Nanobody recognition of a DUF4442 domain-containing protein

Target, a DUF4442 domain-containing protein from Saprospirales: MPQATTDTDTSNAAQSLSLTAFIQNLNTPWKLCLYFFRHLPSCWFWGVRVKECTPDKAVVAIPFSWRTQNPFRSTYFAALAGAAELSTGLMAMIAIQDKGRISMLITGMEMKYLRKATGLTIFTCEEGPAIHAAVQRAIETGLGQEVRVHTTGSDADGDVVCEAWFTWSFKRKVQK

Starting nanobody, numbered sequentially rather than by an antibody scheme: EVQLVESGGGLVQAGGSLRLSCVASGITLDNNYNAWYRQPPGNERDWVATIHEDKTYYADSVKGRFTVSRDNAKNTLYLQMNSLEPEDTATYYCWDSKERIWGQGTLVTVSS

Computed backbone of the complex, before any changes:
Amino acid sequence: MPQATTDTDTSNAAQSLSLTAFIQNLNTPWKLCLYFFRHLPSCWFWGVRVKECTPDKAVVAIPFSWRTQNPFRSTYFAALAGAAELSTGLMAMIAIQDKGRISMLITGMEMKYLRKATGLTIFTCEEGPAIHAAVQRAIETGLGQEVRVHTTGSDADGDVVCEAWFTWSFKRKVQK
Amino acid sequence: EVQLVESGGGLVQAGGSLRLSCVASGITLDNNYNAWYRQPPGNERDWVATIHEDKTYYADSVKGRFTVSRDNAKNTLYLQMNSLEPEDTATYYCWDSKERIWGQGTLVTVSS
Repeated sequence: MPQATTDTDTSNAAQSLSLTAFIQNLNTPWKLCLYFFRHLPSCWFWGVRVKECTPDKAVVAIPFSWRTQNPFRSTYFAALAGAAELSTGLMAMIAIQDKGRISMLITGMEMKYLRKATGLTIFTCEEGPAIHAAVQRAIETGLGQEVRVHTTGSDADGDVVCEAWFTWSFKRKVQK
Repeated sequence: EVQLVESGGGLVQAGGSLRLSCVASGITLDNNYNAWYRQPPGNERDWVATIHEDKTYYADSVKGRFTVSRDNAKNTLYLQMNSLEPEDTATYYCWDSKERIWGQGTLVTVSS
């Protein structure tokens, strides 16, 4: 199986997991908690949870708590942005699985904060196919390929409190 | 309005063949990445195949059995499915990269 990140990065007991098993791990709360603690401690600290993660859709929740608050009794803008980014980044990680070595990074973002986020905020991104297509373009062309994707943050009642757009860049790395 | 409509699904015996069609209206498919996805019962939607210009890409599970094609004159995307297996049972969806829209889906059932 191709390695996912650096030149030696597949060495652990769970390496070479099928795409299905990788996705199942992301949807398993205790494994996700360990994943955040090891690889994304800011999201662990904020209490970010993955509600649903599939190749075409991700649902990510961030609570309003002492850890996420701003001085005005709402959720800190950067915490919201972190959860928003994760709702797109999970699908980017899925899209590059088993495709050889492909780099992924954020090259831009835009957020619109429409209402105060004073409770649970749920980010929903349904742009998995667009991300997958960008990875296919990167493989096809051998060049860096960008895709701008949208995610929407809603409160527990379903009202939109913010929106975000992230530009992901993918590039196939040539093996040596 | 921009719309994708799938058709051609149905019941087929294992080893059989089906051809799915996806007719686009309100959009021209010829410059786009167009894809087929499928959602098996009780499971998540998975990528099946993609076409862009004259280049085609397939999930490993269908490579050699499925063929994606496009007829620009009819603005229609096709999926030819051969050597069907029970695990190919799913609702099949077409998708367009420019408008980022889905069709309604067409059900394919492969009986043993």

All structures and effects on binding described here were predicted by computer, and none was measured.

1. The replacement Y33H, in the nanobody's CDR1 loop, ranked worse than the starting sequence. The tyrosine had rested against target R137 and formed a hydrogen bond with target E140. Histidine is shorter and may have been unable to span the same distance, although the mutant could not be placed reliably enough to tell. The starting design remained the parent sequence.

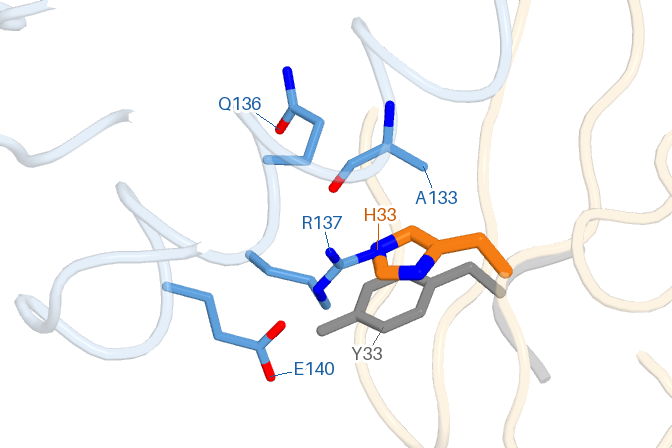
Y33H near target A133, Q136, R137 and E140, with the old side chain in gray, the new one in orange and target residues in blue. In every panel, a dashed line is a polar contact in that particular model; some don't hold up in repeat predictions, and the text doesn't count them.

2. Y57R, in CDR2, had a large negative predicted effect. Y57 had both packed against target E140 and hydrogen-bonded to it. An arginine might seem a natural partner for that glutamate, but no dependable binding geometry emerged. A flexible, charged chain was perhaps a poor substitute for the ring's packing surface, and the replacement was discarded.

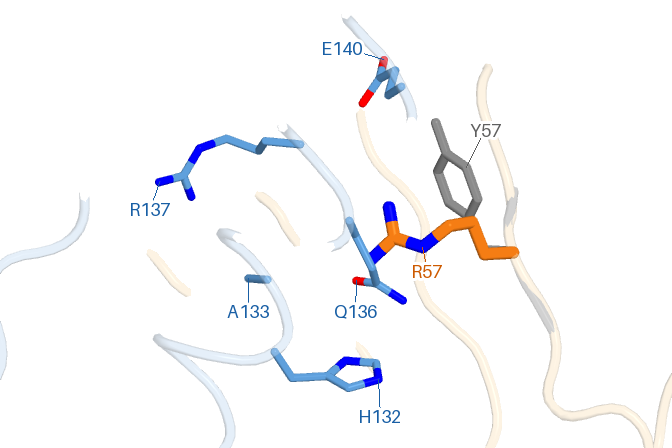
Y57R laid onto the parent's pose, with target H132, A133, Q136, R137 and E140.

3. With H52R, also in CDR2, predicted affinity decreased. The histidine had supplied another hydrogen bond to target E140, whereas the arginine's contacts were uncertain. Its positive charge may have been unwelcome so near target R137, which lay about one helical turn from the glutamate. The parent sequence was unchanged.

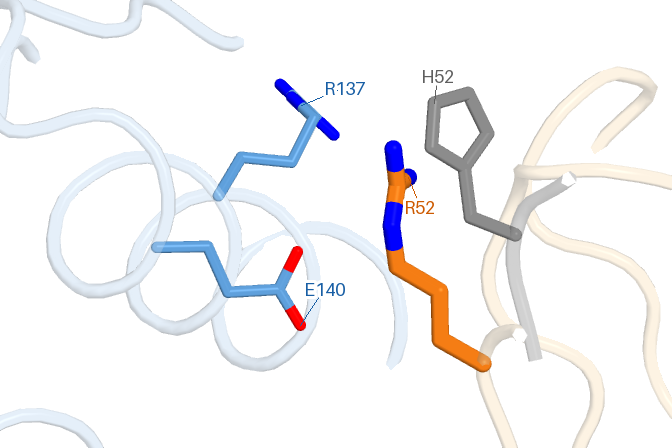
H52R beside target R137 and E140.

4. The mutant combining N34T in CDR1 with Y57L in CDR2 ranked better. Position 34 made no consistent contact with the target as either asparagine or threonine. At position 57, the tyrosine's packing and hydrogen bond with target E140 gave way to leucine packing against target Q136. Nanobody Y33 also changed partners, leaving target R137 and E140 to lie against A133 and Q136 and to hydrogen-bond with H132 and Q136. The loops may thus have found a better seat on the target helix, but neither replacement was tested alone, so the gain could not be assigned to one. Both entered the parent sequence.

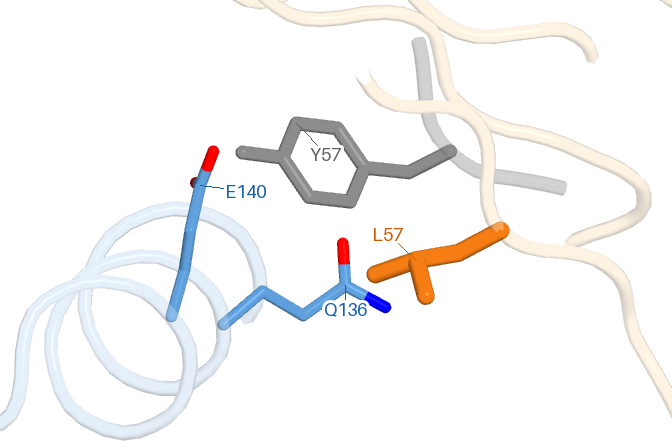
Y57L with target Q136 and E140.

5. Y33I in CDR1, together with W95L in CDR3, caused a large decrease in predicted affinity. In the parent, Y33 had made hydrogen bonds to target H132 and Q136, while W95 had covered target P129, A130 and A133. The isoleucine side chain cannot form such bonds, and leucine offers much less surface than tryptophan. Either loss could have accounted for the lack of a well-defined complex, and neither replacement was kept.

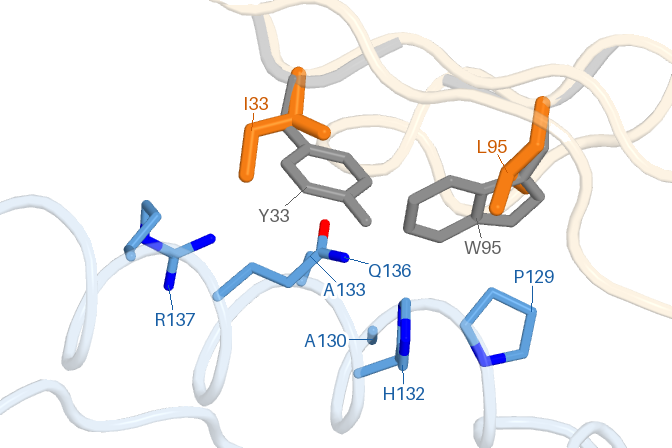
Y33I and W95L superimposed on the parent's pose, with target P129, A130, H132, A133, Q136 and R137.

6. Y33H was made again, now alongside T34 and L57, and its predicted effect was positive. Histidine preserved the tyrosine's packing on target A133 and Q136 and its hydrogen bond to Q136, giving up the bond to H132. Nanobody T50 also gained packing against target Q136. The contrast with the first mutant suggested that the surroundings decided the matter: once position 33 no longer reached toward target E140, a smaller polar ring may have fitted more comfortably. H33 was carried forward.

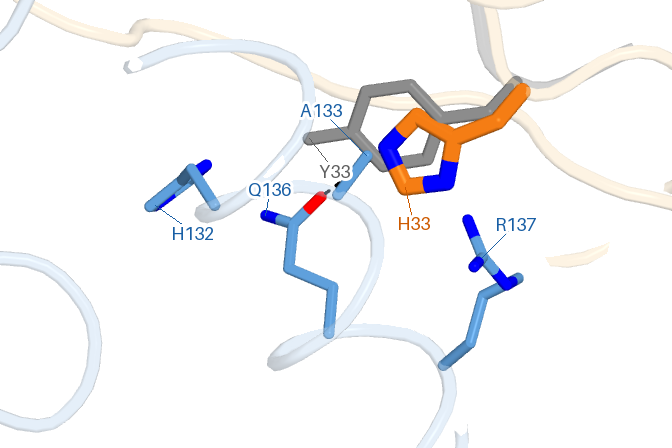
Y33H among target H132, A133, Q136 and R137.

7. Predicted affinity increased with H52M in CDR2. The histidine had lain against target R137 and hydrogen-bonded to E140, while methionine packed on Q136 and E140 instead. Two nanobody neighbours gained contacts as well, K55 forming a hydrogen bond to the backbone of target E140 and L57 packing against the same residue. Glutamine and glutamate carry methylene groups beneath their polar tips, and a pliable, nonpolar side chain plausibly suited that surface. M52 joined the parent sequence.

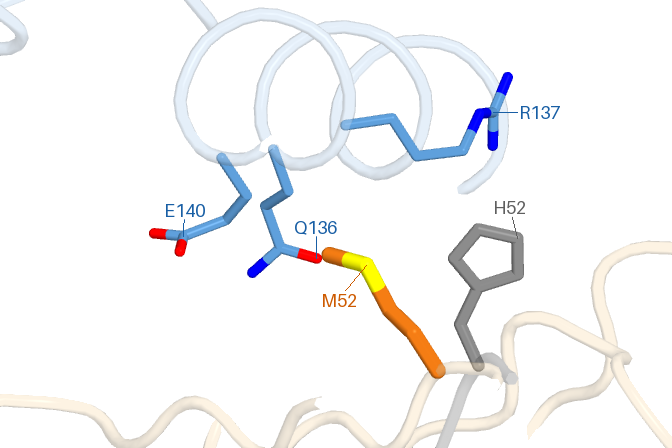
H52M beside target Q136, R137 and E140.

8. The CDR3 mutant R100K ranked worse. Arginine had packed against target E127 and A130, formed a salt bridge with E127 and donated a hydrogen bond to the backbone of target R148. Lysine made all the same contacts, so these did not explain the difference. Arginine's broad, flat guanidinium group may simply have made them with better geometry, and R100 was retained.

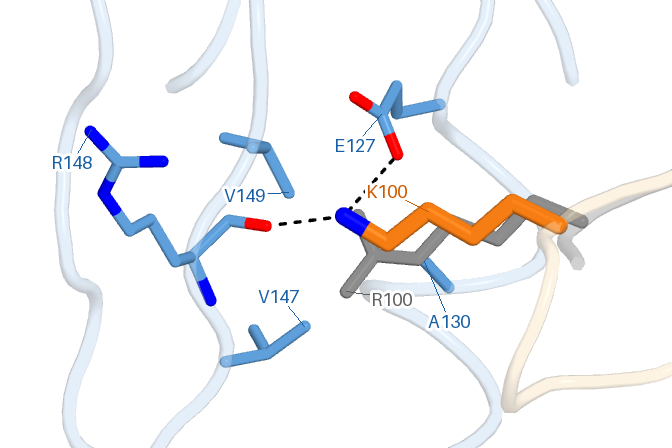
R100K with target E127, A130 and V147 to V149.

9. For W95S, in CDR3, the predicted effect was strongly negative. The indole ring had spread across target P129, A130 and A133, whose small, nonpolar side chains left room for a large partner. With serine, the nanobody had no clear position on the target. The loss of hydrophobic cover was the likely cause, in keeping with the earlier double mutant containing W95L. The tryptophan stayed.

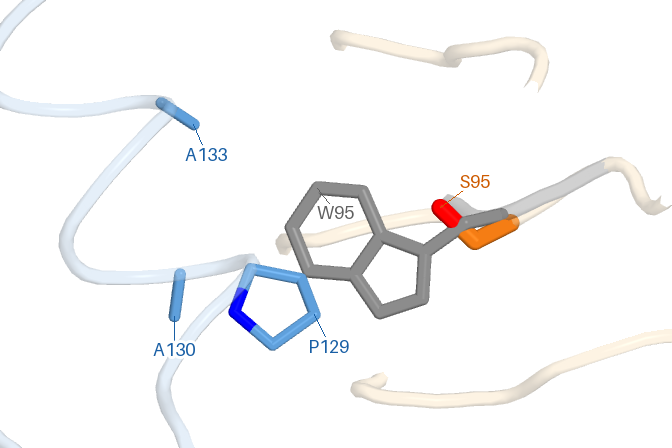
W95S laid onto the parent's pose, opposite target P129, A130 and A133.

10. R100E reversed a charge in CDR3, and predicted affinity decreased sharply. The replacement removed the cation that had paired with target E127 and the donor that had bonded to the backbone of target R148. In the parent's arrangement, glutamate would probably also have repelled E127, although the mutant's own arrangement was unresolved. It was not carried forward.

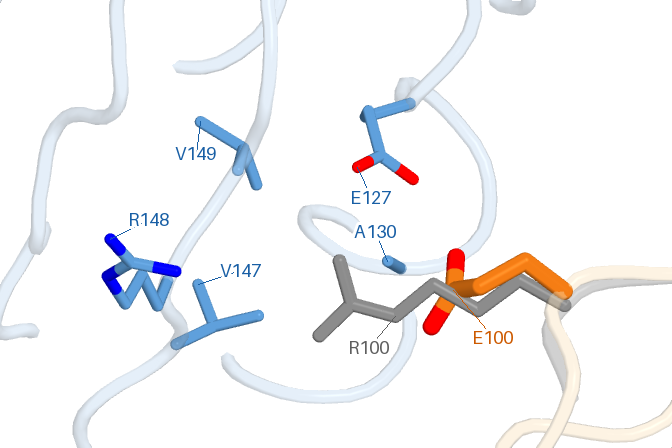
R100E overlaid on the parent's pose, near target E127, A130 and R148.

11. K55S, in CDR2, left predicted affinity essentially unchanged. Lysine had engaged target E140 through packing, a salt bridge and a hydrogen bond to its backbone, whereas serine only grazed that residue. These interactions apparently brought little net benefit, perhaps because pairing the charges only just repaid the cost of displacing their water. The parent sequence kept K55.

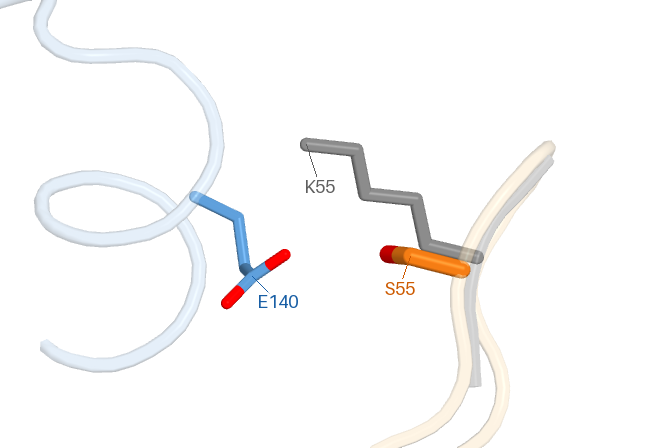
K55S next to target E140.

12. When K55S and R100K were combined, the mutant ranked far worse. The original residues had held target E140 and E127 at opposite ends of the helix, and with both replaced the complex could not be modelled with confidence. Singly, the first replacement had been neutral and the second less damaging than the pair. This suggested that K55 was dispensable only while R100 secured the other end. Both original residues remained.

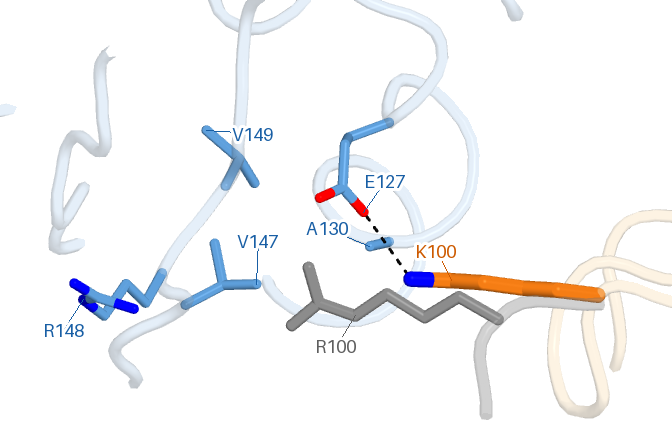
The R100K replacement of the double mutant, with target E127, A130 and R148.

13. The replacement R100W in CDR3 produced a large drop in predicted affinity. Tryptophan offered a flat surface and a hydrogen-bond donor, but no charge to sustain the arginine's salt bridge with target E127. No trustworthy placement was found, and bulk alone appeared insufficient at this position. The mutant was set aside.

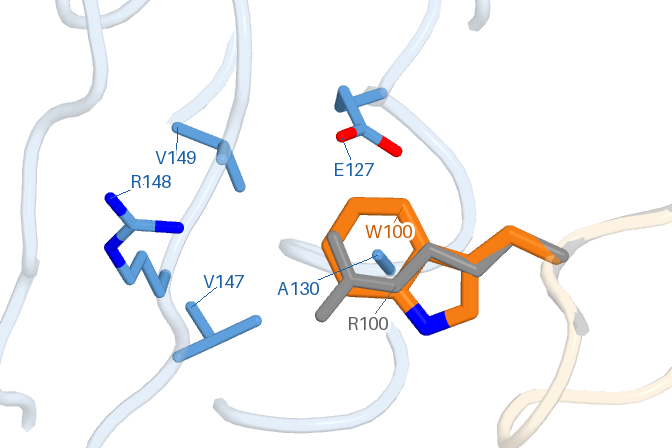
R100W laid onto the parent's pose, with target E127, A130 and V147 to V149.

14. T50I, in CDR2, ranked far below the parent sequence. Threonine had both packed on target Q136 and hydrogen-bonded to it. Isoleucine kept the branched shape but exchanged the hydroxyl for a larger, nonpolar group. Since the mutant's contacts were uncertain, the lost bond and crowding were both possible causes. T50 was kept.

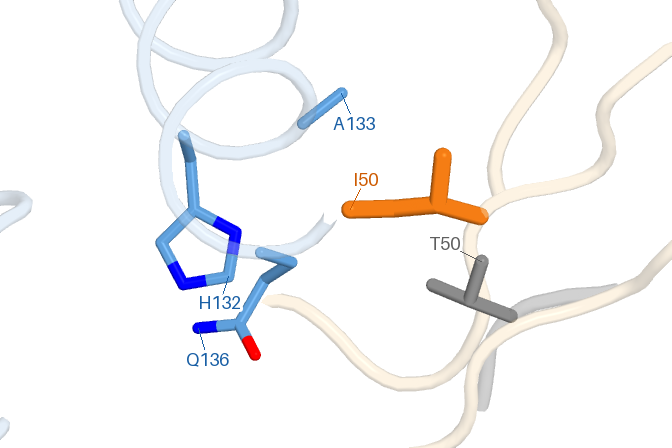
T50I facing target H132, A133 and Q136.

15. The pairing of L57Y in CDR2 with R100Q in CDR3 had a strongly negative predicted effect. The nanobody adopted a different pose, in which position 57 left target Q136 and E140 for target I23 and P55. Q100 packed on target A133, without the arginine's links to E127, A130 and R148. Loss of the positive charge was a plausible contributor, but its effect could not be separated from that of the restored tyrosine. Neither replacement was adopted.

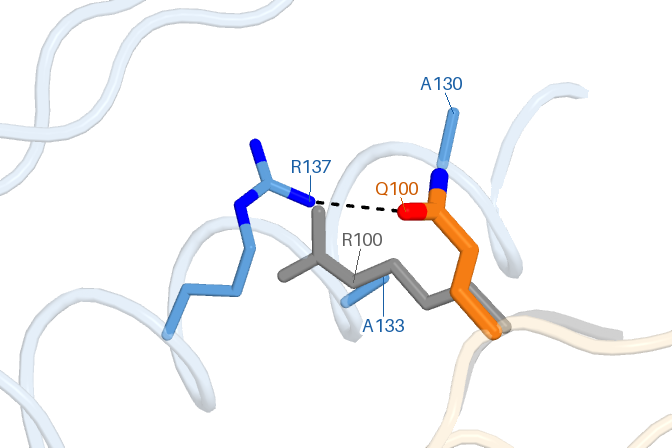
R100Q with the parent nanobody laid onto the new pose, near target A130, A133 and R137.

16. With R100F in CDR3, predicted affinity decreased greatly. The phenyl ring could provide neither the salt bridge to target E127 nor the hydrogen bond to the backbone of target R148, and the binding mode was left undefined. As with tryptophan, an aromatic surface seemed unable to stand in for these polar interactions. The parent sequence stood.

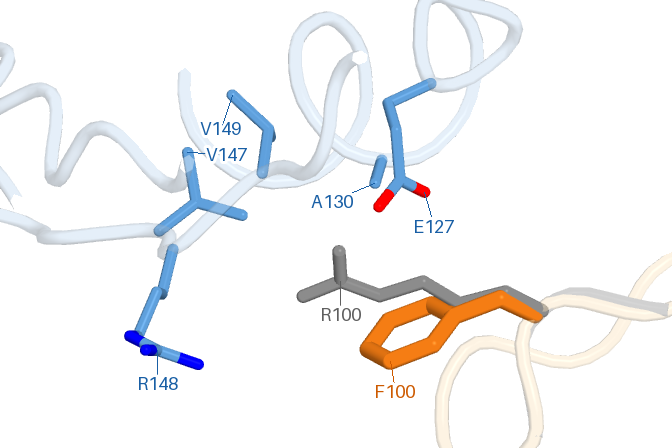
R100F superimposed on the parent's pose, beside target E127, A130 and R148.

The best design carried Y33H, N34T, H52M and Y57L. It ranked far better than the starting nanobody, and its interface was predicted with confidence.

Final sequence: EVQLVESGGGLVQAGGSLRLSCVASGITLDNNHTAWYRQPPGNERDWVATIMEDKTLYADSVKGRFTVSRDNAKNTLYLQMNSLEPEDTATYYCWDSKERIWGQGTLVTVSS

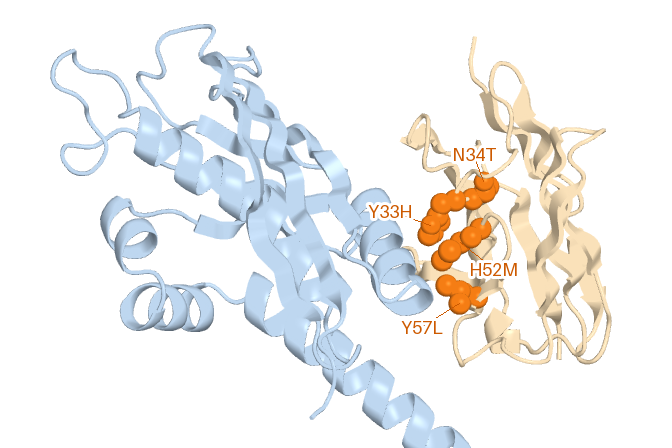
The final complex, with the target in pale blue, the nanobody in pale orange and the side chains that differ from the start as orange spheres.

The predictions favored a binder that followed the target helix from P129 to E140 and held the adjacent E127. In CDR3, this meant a large aromatic side chain at position 95 over the target's proline and alanines, and arginine at position 100 to link target E127 with the backbone of R148. Around target Q136, they favored compact hydrogen-bonding residues, T50 and H33, the latter only once T34 and L57 were present. Nonpolar M52 and L57 supplied packing against target Q136 and E140, although leucine's benefit was seen only together with N34T. Framework residues completed the interface but were never varied: Y37 and W102 on target P129, W47 on target H132 and Q136, E44 on target T54, and R45 paired with target D56.

The predictions disfavored shrinking W95, placing isoleucine at position 50, and introducing arginine at 52 or 57 despite the nearby target glutamate. At position 100, acidic and aromatic residues were strongly disfavored, and even lysine fell short. Nanobody K55 could give way to serine with little predicted change, but only while R100 remained in place.